Substitutions in a minibinder designed against a Rubritalea DUF2750 protein

The target was a DUF2750 domain-containing protein from Rubritalea, and the sequence used may represent a single domain of it.

Target sequence: MTPAQREHVTSLTAAERHFHFIDKVVEHQAVWTLKKGEELLLFRDDNGKMSIPVWPHPDYAQVIAPSTWRNASVMRIDLDSFLNRTLPSCVKDDVHFLVFPVSDKKGNVVAAKDLQQELSDALENAKNKKPRTLDDLPTLPDDFIAQL

The binder was a helical miniprotein of 77 residues.

Starting design: GETLLERFKRAVKQKNREDIRKVIFEMAELVGTDPAALFEIEKQIKNPKEKKIFRALLKIARDFYYGLPIDFLEALQ

Backbone model:
């Protein structure tokens, strides 16, 4: 990851990072998370919920993990395995996901059930998605133009 | 030829609706292909008003790229 890419990521809101995560996970068919030894890393958040941090690329995890989750290593999970093995187990155990944290433990926290639905919907949409064109961009309102 | 930064400045100065739409679309393509380039362009803008406008267009471009609702006036905040 270049310095410019790292700086770009830190400029995104948690919501923007969340949607970027969904987009890139579908594109690359993989999720990155952390492990300790041979076990998936879970941590308890400030609300008492067991959570798993996830990223769309290992470089993001490698930047934050040394300071936030000591002795953890980055782990790749194929999207098929994530959807069919990891998420169902997490739904059963009420495990949440911290999506794309870039500093400390800050990011969107989503229930496994909601993340499962979101990724399933994104995969279905990707199968049928047409490339966007300039015509898909809404007309700019007059009051927006006036304020430039 | 003319850079994205130069097209941005000209389109905004002229308040040309179609040219601004084209700038937003090009920015949206970069969100997907080379988002670091957008950050580098933003750093080159020293005028506070122009920088604020660039950030607004970038927010619109990101919302468009990710399929999020677009609120044009909120983006100018």
């Amino acid at each position: 990851m270049t310095p410019a890419q790292r700086e770009h990521v830190t400029s995104l809101t948690a919501a923007e990072r969340h949607f970027h995560f969904i987009d890139k996970v579908v594109e690359h068919q993989a999720v990155w998370t952390l492990k300790k030894g041979e076990e998936l890393l879970l941590f308890r958040d400030d609300n008492g919920k067991m959570s798993i941090p996830v990223w769309p690329h290992p470089d993001y995890a490698q930047v934050i993990a040394p300071s936030t989750w000591r002795n953890a290593s980055v782990m790749r999970i194929d999207l098929d395995s994530f959807l069919n093995r990891t998420l169902p187990s997490c739904v059963k155990d009420d495990v949440h996901f911290l999506v794309f944290p870039v500093s400390d433990k800050k990011g969107n926290v989503v229930a496994a059930k909601d993340l499962q639905q979101e990724l399933s919907d994104a995969l279905e949409n990707a199968k049928n998605k047409k490339p966007r064109t300039l015509d898909d961009l809404p007309t700019l309102p007059d009051d927006f133009i006036a304020q430039l | 030829g003319e850079t994205l930064l130069e097209r941005f400045k000209r389109a905004v100065k002229q308040k040309n609706r179609e040219d601004i739409r084209k700038v937003i679309f090009e920015m949206a393509e970069l969100v997907g292909t080379d988002p670091a380039a957008l950050f580098e362009i933003e750093k080159q803008i020293k005028n506070p008003k122009e920088k604020k406008i660039f950030r607004a267009l970038l927010k619109i471009a990101r919302d468009f790229y990710y399929g999020l609702p677009i609120d044009f006036l909120e983006a100018l905040q």

The site had two parts: a largely helical region of the target from A4 to K24, and a C-terminal stretch from R132 to L148, where exposed hydrophobic side chains lay among acidic ones. All structures and binding outcomes here are predictions, with no affinity measurements behind them. In each round, a script made substitutions in the best design so far, the incumbent, and the variant was compared with it.

Round 1 introduced R21G, and predicted affinity was essentially unchanged. The arginine, in the binder's second helix, had hydrogen-bonded to the backbone of target L134 and L137 and rested against both leucines and L140. Glycine gave up nearly all of this, while binder V12 and I20 gained contact with target L148. Despite its many contacts, the arginine appeared dispensable. The starting design remained the incumbent.

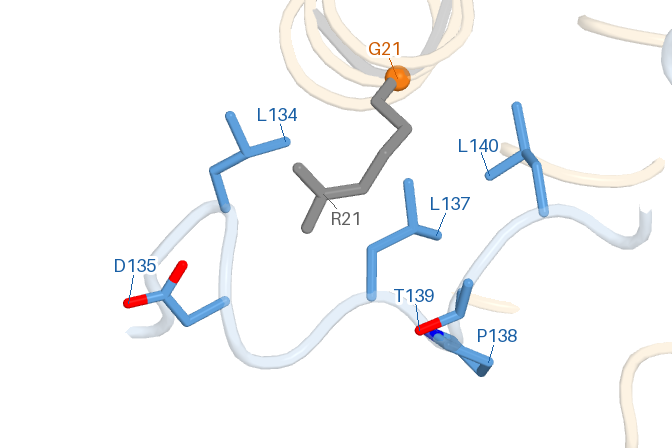
R21G beside target L134, L137 and L140, with the old side chain gray, the new one orange and target residues blue. Each close-up shows one of several predicted models, with close polar atoms joined by dashes; the text counts only contacts that most of the models share.

In round 2, A28S/P35G/F39V/K49R ranked higher and became the incumbent. In the fourth helix, K49 had only grazed target L148, whereas arginine hydrogen-bonded to the backbone of Q147 and L148, a task suited to its several donor groups. In the third helix, V39 kept the phenylalanine's contact with target E7 and added H8, which G35 largely relinquished. Position 28 stayed off the interface. Either the new anchor or a closer fit of the third helix could have helped, but no substitution was tested alone.

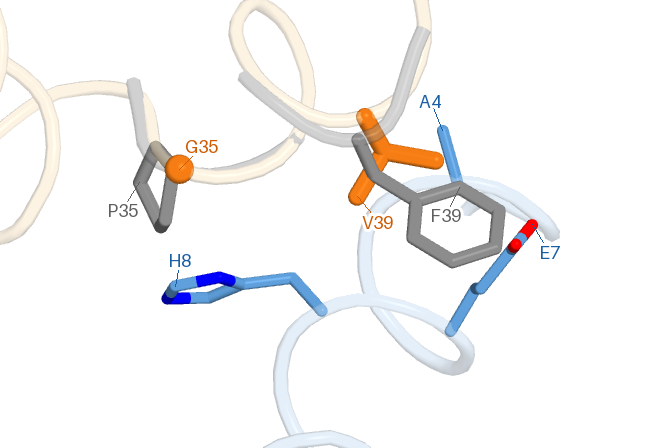
F39V and P35G with target A4, E7 and H8.

F72H, in round 3, left the ranking about level and was not kept. From the fifth helix, the phenylalanine had covered target P138, L140, P141 and F144. The smaller, more polar histidine retained only P141 and F144, suggesting that full coverage of this hydrophobic patch was unnecessary.

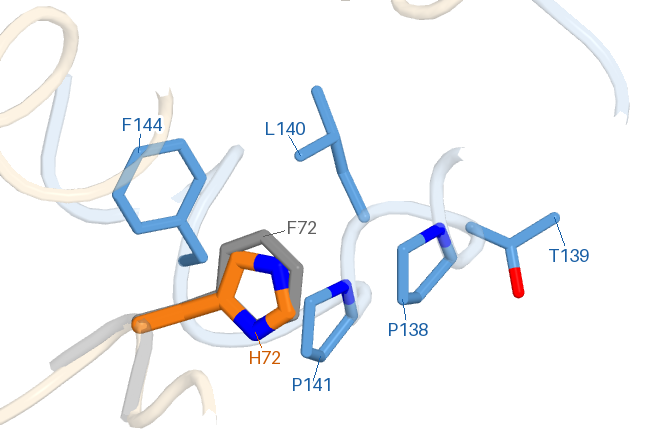
F72H with target P138, L140, P141 and F144.

Round 4 tested Q14E/I20L, with no appreciable change in predicted affinity. Binder position 14 had no stable contact in either form. Leucine at 20, in the second helix, preserved the isoleucine's contact with target L140 and also reached L148. This conservative exchange suited the hydrophobic surroundings but was not adopted.

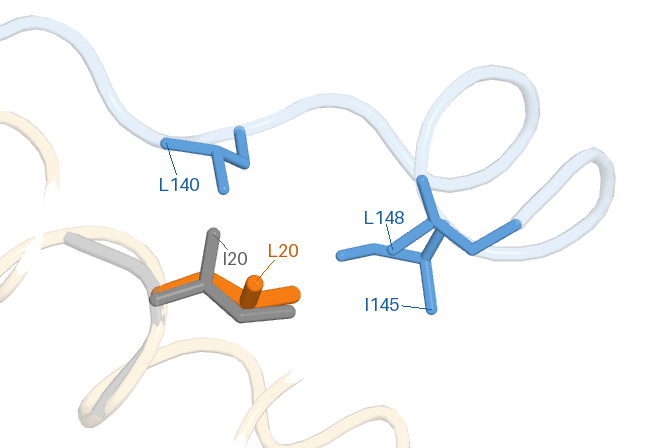
I20L with target L140, I145 and L148.

With F25D/R62N in round 5, predicted affinity fell sharply, and the complex could no longer be modelled reliably. F25 in the second helix had lain against target R132, T133 and L134, while R62 in the fourth had hydrogen-bonded to S11 and contacted L12 and E16. Aspartate is a poor partner for a leucine, and asparagine lacks arginine's reach and charge. Both parts of the site may therefore have been weakened at once.

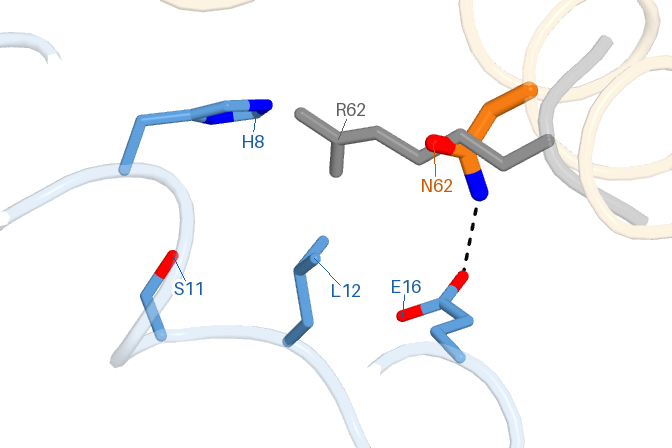
R62N with target H8, S11, L12 and E16.

E18V/V39L/R62P/F64W came out far behind in the prediction in round 6, with no dependable binding arrangement. Binder E18 had been peripheral and V39 had met target E7 and H8. F64 had sat against target R132, D136 and L137, with a backbone hydrogen bond to R132. Proline at 62 removed the arginine and probably distorted the fourth helix, although crowding by tryptophan or leucine could also have contributed.

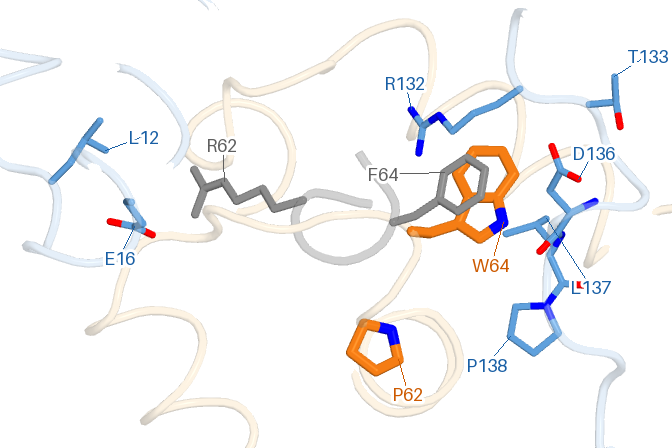
F64W and R62P with target L12, E16, R132, D136 and L137.

In round 7, R17Y/I20S/R62S/F72W ranked lower. Binder R17, in the second helix, had formed a salt bridge with target D142, hydrogen-bonded to the backbone of L140 and contacted L140 and I145. Tyrosine kept only the I145 contact. Serine at 20 scarcely reached target L140, and serine at 62 traded the arginine's contacts for a hydrogen bond to E16. W72 met the same residues as the phenylalanine had, so the other three substitutions were the likelier causes.

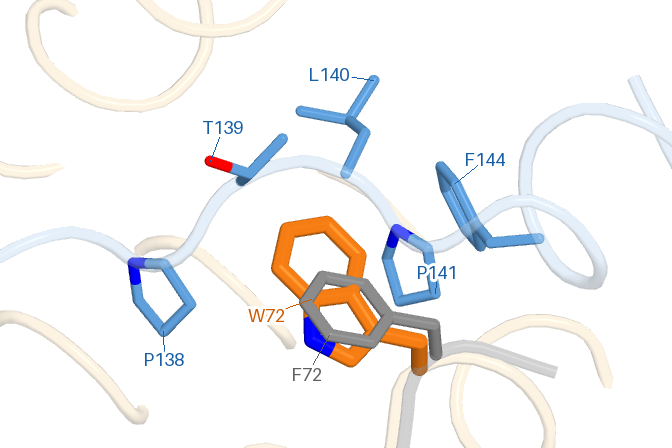
F72W with target P138, L140, P141 and F144.

Round 8 made the single substitution E18S, and the modelled interface neither improved nor deteriorated. The glutamate had only brushed target L134, and serine made no lasting contact, as might be expected at the rim of the interface. The incumbent stayed.

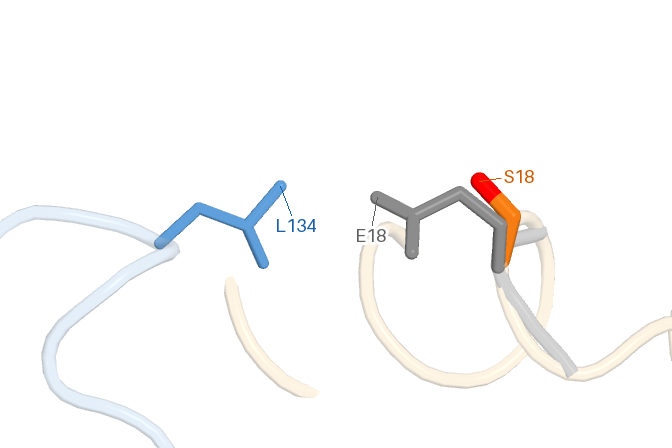
E18S near target L134.

R21M ranked alongside the incumbent in round 9 and was set aside. Methionine could not reproduce the arginine's hydrogen bonds to the target backbone, but lay against L137, T139 and L140. Together with the glycine result, this indicated that binder position 21 needed neither those bonds nor a positive charge.

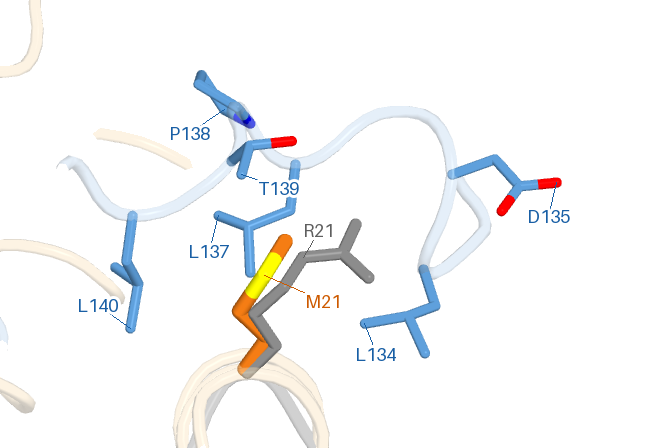
R21M with target L134, L137, T139 and L140.

Predicted affinity rose with N16D/D63A in round 10, and both substitutions were carried forward. Binder D63, in the fourth helix, had placed its negative charge close to target E16. Alanine removed that charge while making almost no contact itself. Relief of repulsion was the most plausible explanation, since binder position 16 lay in a loop with no persistent target contact, but the two effects were not separated.

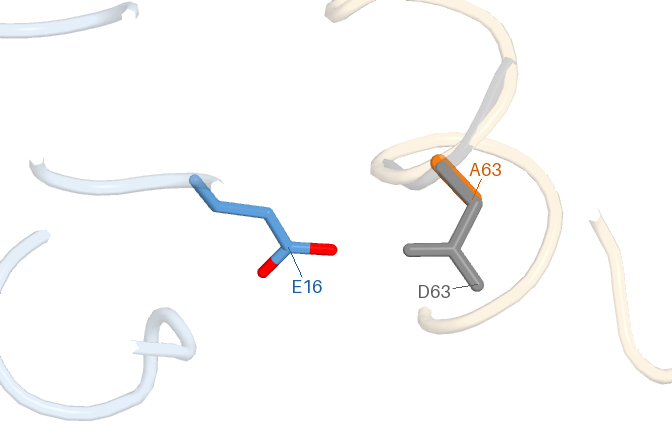
D63A near target E16.

Round 11 combined R21K/R62Y/F64Y/L76V, and the modelled interface deteriorated. K21 kept the arginine's contacts except the hydrogen bond to target L134. Y62 hydrogen-bonded to target H8 and S11, Y64 added a bond to the backbone of T133, and V76 still met F144 and Q147. These largely preserved or extended contacts did not explain the decline. Loss of the positive charge beside target E16 was one possibility.

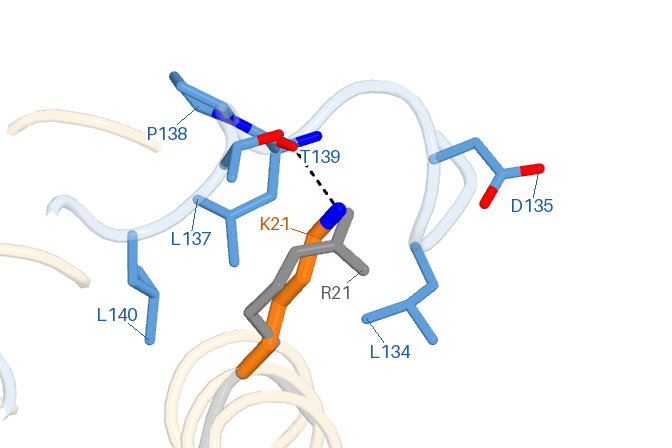
R21K with target L134, L137 and L140.

For I20M/R21W/G35R/Y65W in round 12, predicted affinity was much lower, and no credible placement of the binder emerged. Binder I20 and R21 had faced the target's C-terminal leucines, G35 had skimmed Q5 and H8, and Y65 had made a backbone hydrogen bond to R132. Bulky replacements at several close approaches may have prevented the binder from seating, but no single one could be blamed.

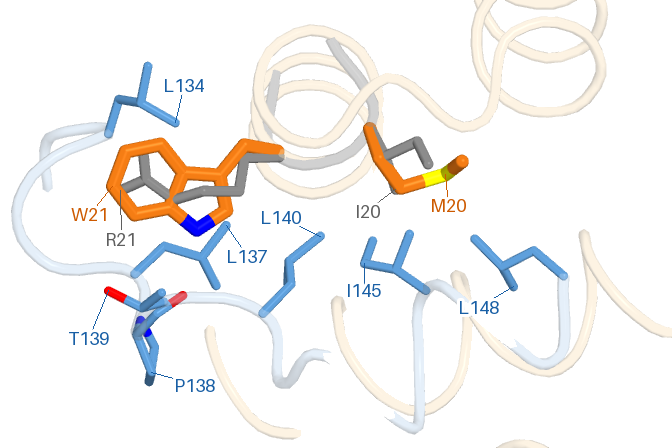
R21W and I20M, superimposed on the incumbent's pose, with target L134, L137, L140 and L148.

Y65K came out ahead in the prediction in round 13 and became the incumbent. This fourth-helix position kept its backbone hydrogen bond to target R132, so the visible changes lay elsewhere. Binder V31 and G32 gained backbone hydrogen bonds to target H8 and K24, R62 shifted its bond to the backbone of S11, and Y66 lost contact with L12. A flexible lysine may have let the binder settle differently. Its charge may also have suited nearby target D23, although no salt bridge to it appeared.

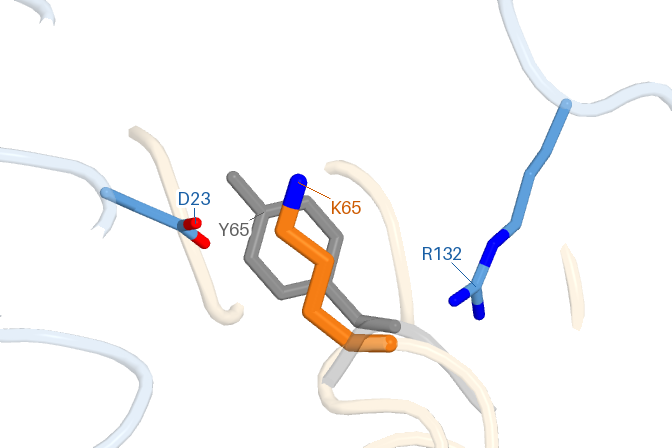
Y65K with target D23 and R132.

In round 14, G67D/F72V made no real difference to the ranking and was not retained. Binder position 67, in a loop, remained at the fringe of target R132. Valine at 72 lost target L140 but held P141 and F144, as histidine had, suggesting that an aromatic ring was not required there.

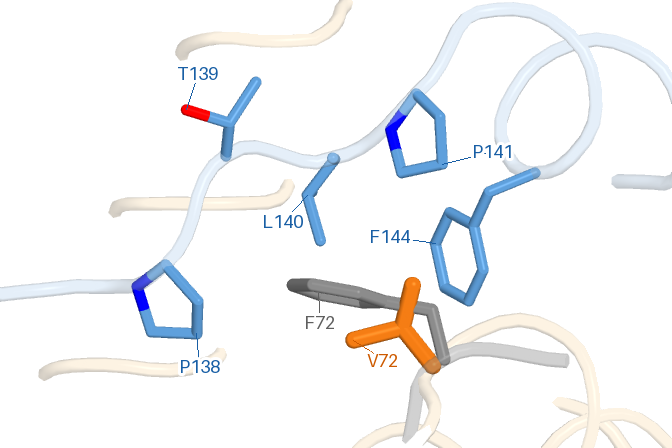
F72V with target L140, P141 and F144.

L57Y/R62V/K65N/I70T ranked far lower in round 15 and yielded no trustworthy complex. Valine could not supply the salt bridge that binder R62 now made with target E16, or its hydrogen bond to S11. The variant also gave up the favorable K65, enlarged L57 beside target F144 and made I70 more polar against P138. Any of these could have mattered, although R62 had been replaced in several unfavorable combinations.

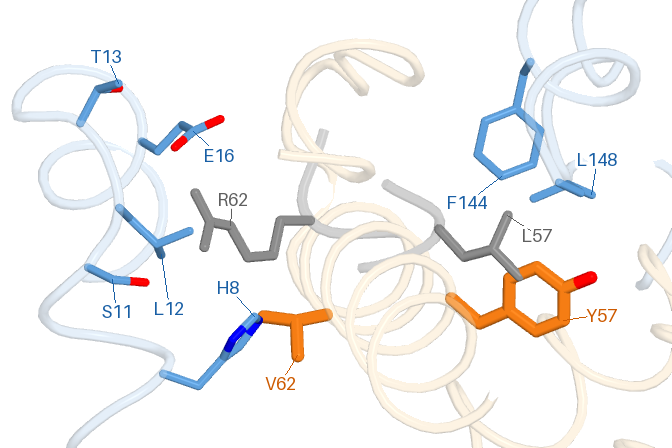
R62V and L57Y with target S11, L12, E16 and F144.

Predicted affinity fell in round 16 with G1S/E2M/Q44E/K65Y. Binder positions 1, 2 and 44 had no stable target contacts before or after. With tyrosine restored at 65, the hydrogen bonds from binder V31 and G32 disappeared, and R62 and Y66 returned to their earlier contacts. This mirror image of round 13 pointed to position 65 as the main cause.

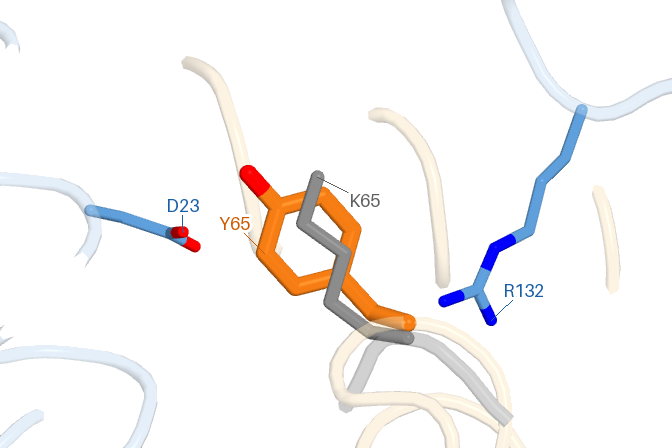
K65Y with target D23 and R132.

Round 17 brought R17Q/G35D, and the modelled interface deteriorated markedly. Glutamine preserved the arginine's contacts with target L140 and I145, including the hydrogen bond, but lost the salt bridge to D142. Aspartate at 35 gained a salt bridge with target K24 while sitting close to the like charge of D23, and the bond between binder V31 and target H8 was lost. Poorer charge matching at either position, or displacement near H8, could have been responsible.

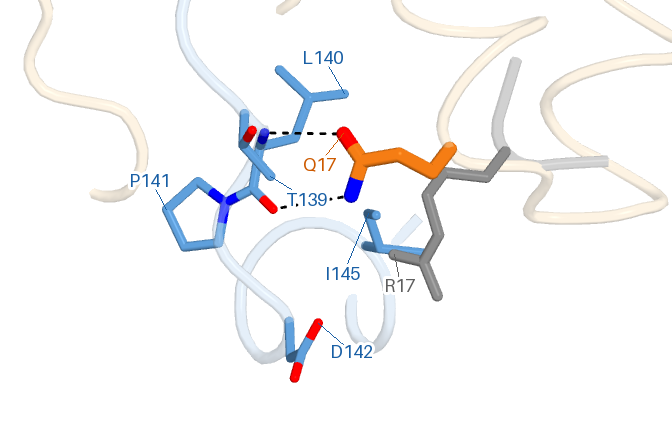
R17Q with target L140, D142 and I145.

With R10K/E29L/E42D/L57N in round 18, predicted affinity held steady and the incumbent was kept. Binder positions 10, 29 and 42 stayed clear of the target. Asparagine at 57, in the fourth helix, lost most of the leucine's contact with target F144, perhaps tolerably because binder I60, F72 and L76 also met that ring.

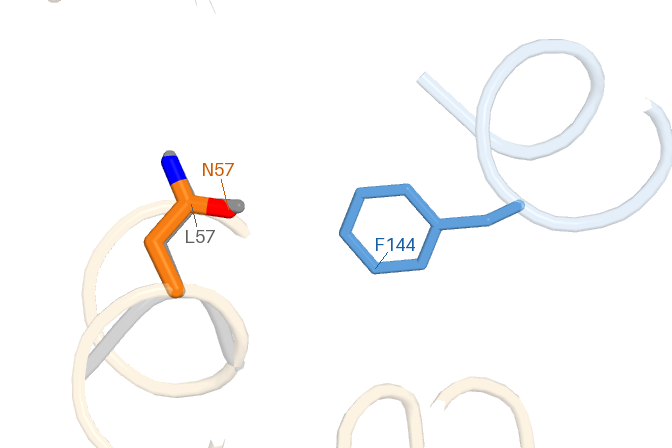
L57N beside target F144.

The best design overall was the round 13 variant, which carried N16D/A28S/P35G/F39V/K49R/D63A/Y65K. It ranked far higher than the starting design, and its interface was predicted with confidence.

Final design: GETLLERFKRAVKQKDREDIRKVIFEMSELVGTDGAALVEIEKQIKNPREKKIFRALLKIARAFKYGLPIDFLEALQ

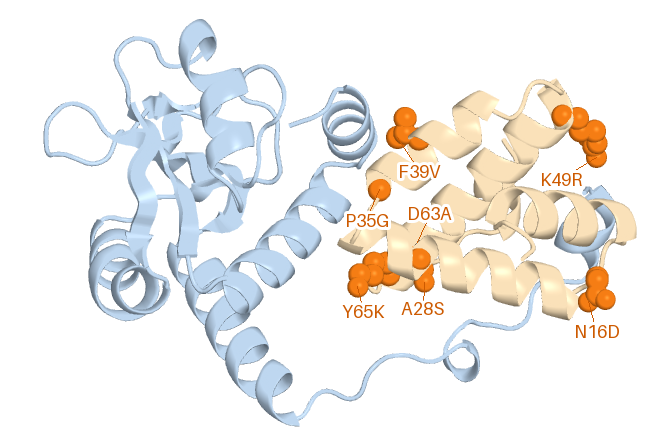
The final complex, with the target pale blue, the binder pale orange and side chains that differ from the start as orange spheres.

The predictions favored a binder that spanned both parts of the site and answered the target's acidic residues with positive charge. Arginines at binder positions 17 and 62 paired with target D142 and E16, and every variant lacking either ranked lower, though always with other substitutions present. Lysine over tyrosine at 65 was the best-isolated preference. Arginine at 49, reaching the target's terminal backbone, alanine at 63, and glycine and valine at 35 and 39 belonged to favorable combinations. Hydrophobic side chains at binder positions 20, 24, 25 and 64 covered target L134, L137 and L140, while 60, 72 and 76 surrounded F144. Positions 18, 21, 57 and 72 tolerated smaller side chains. The predictions argued against acidic residues near target E16 or D23, and more tentatively against a charge at binder position 25, proline within the fourth helix, and added bulk at several close approaches together.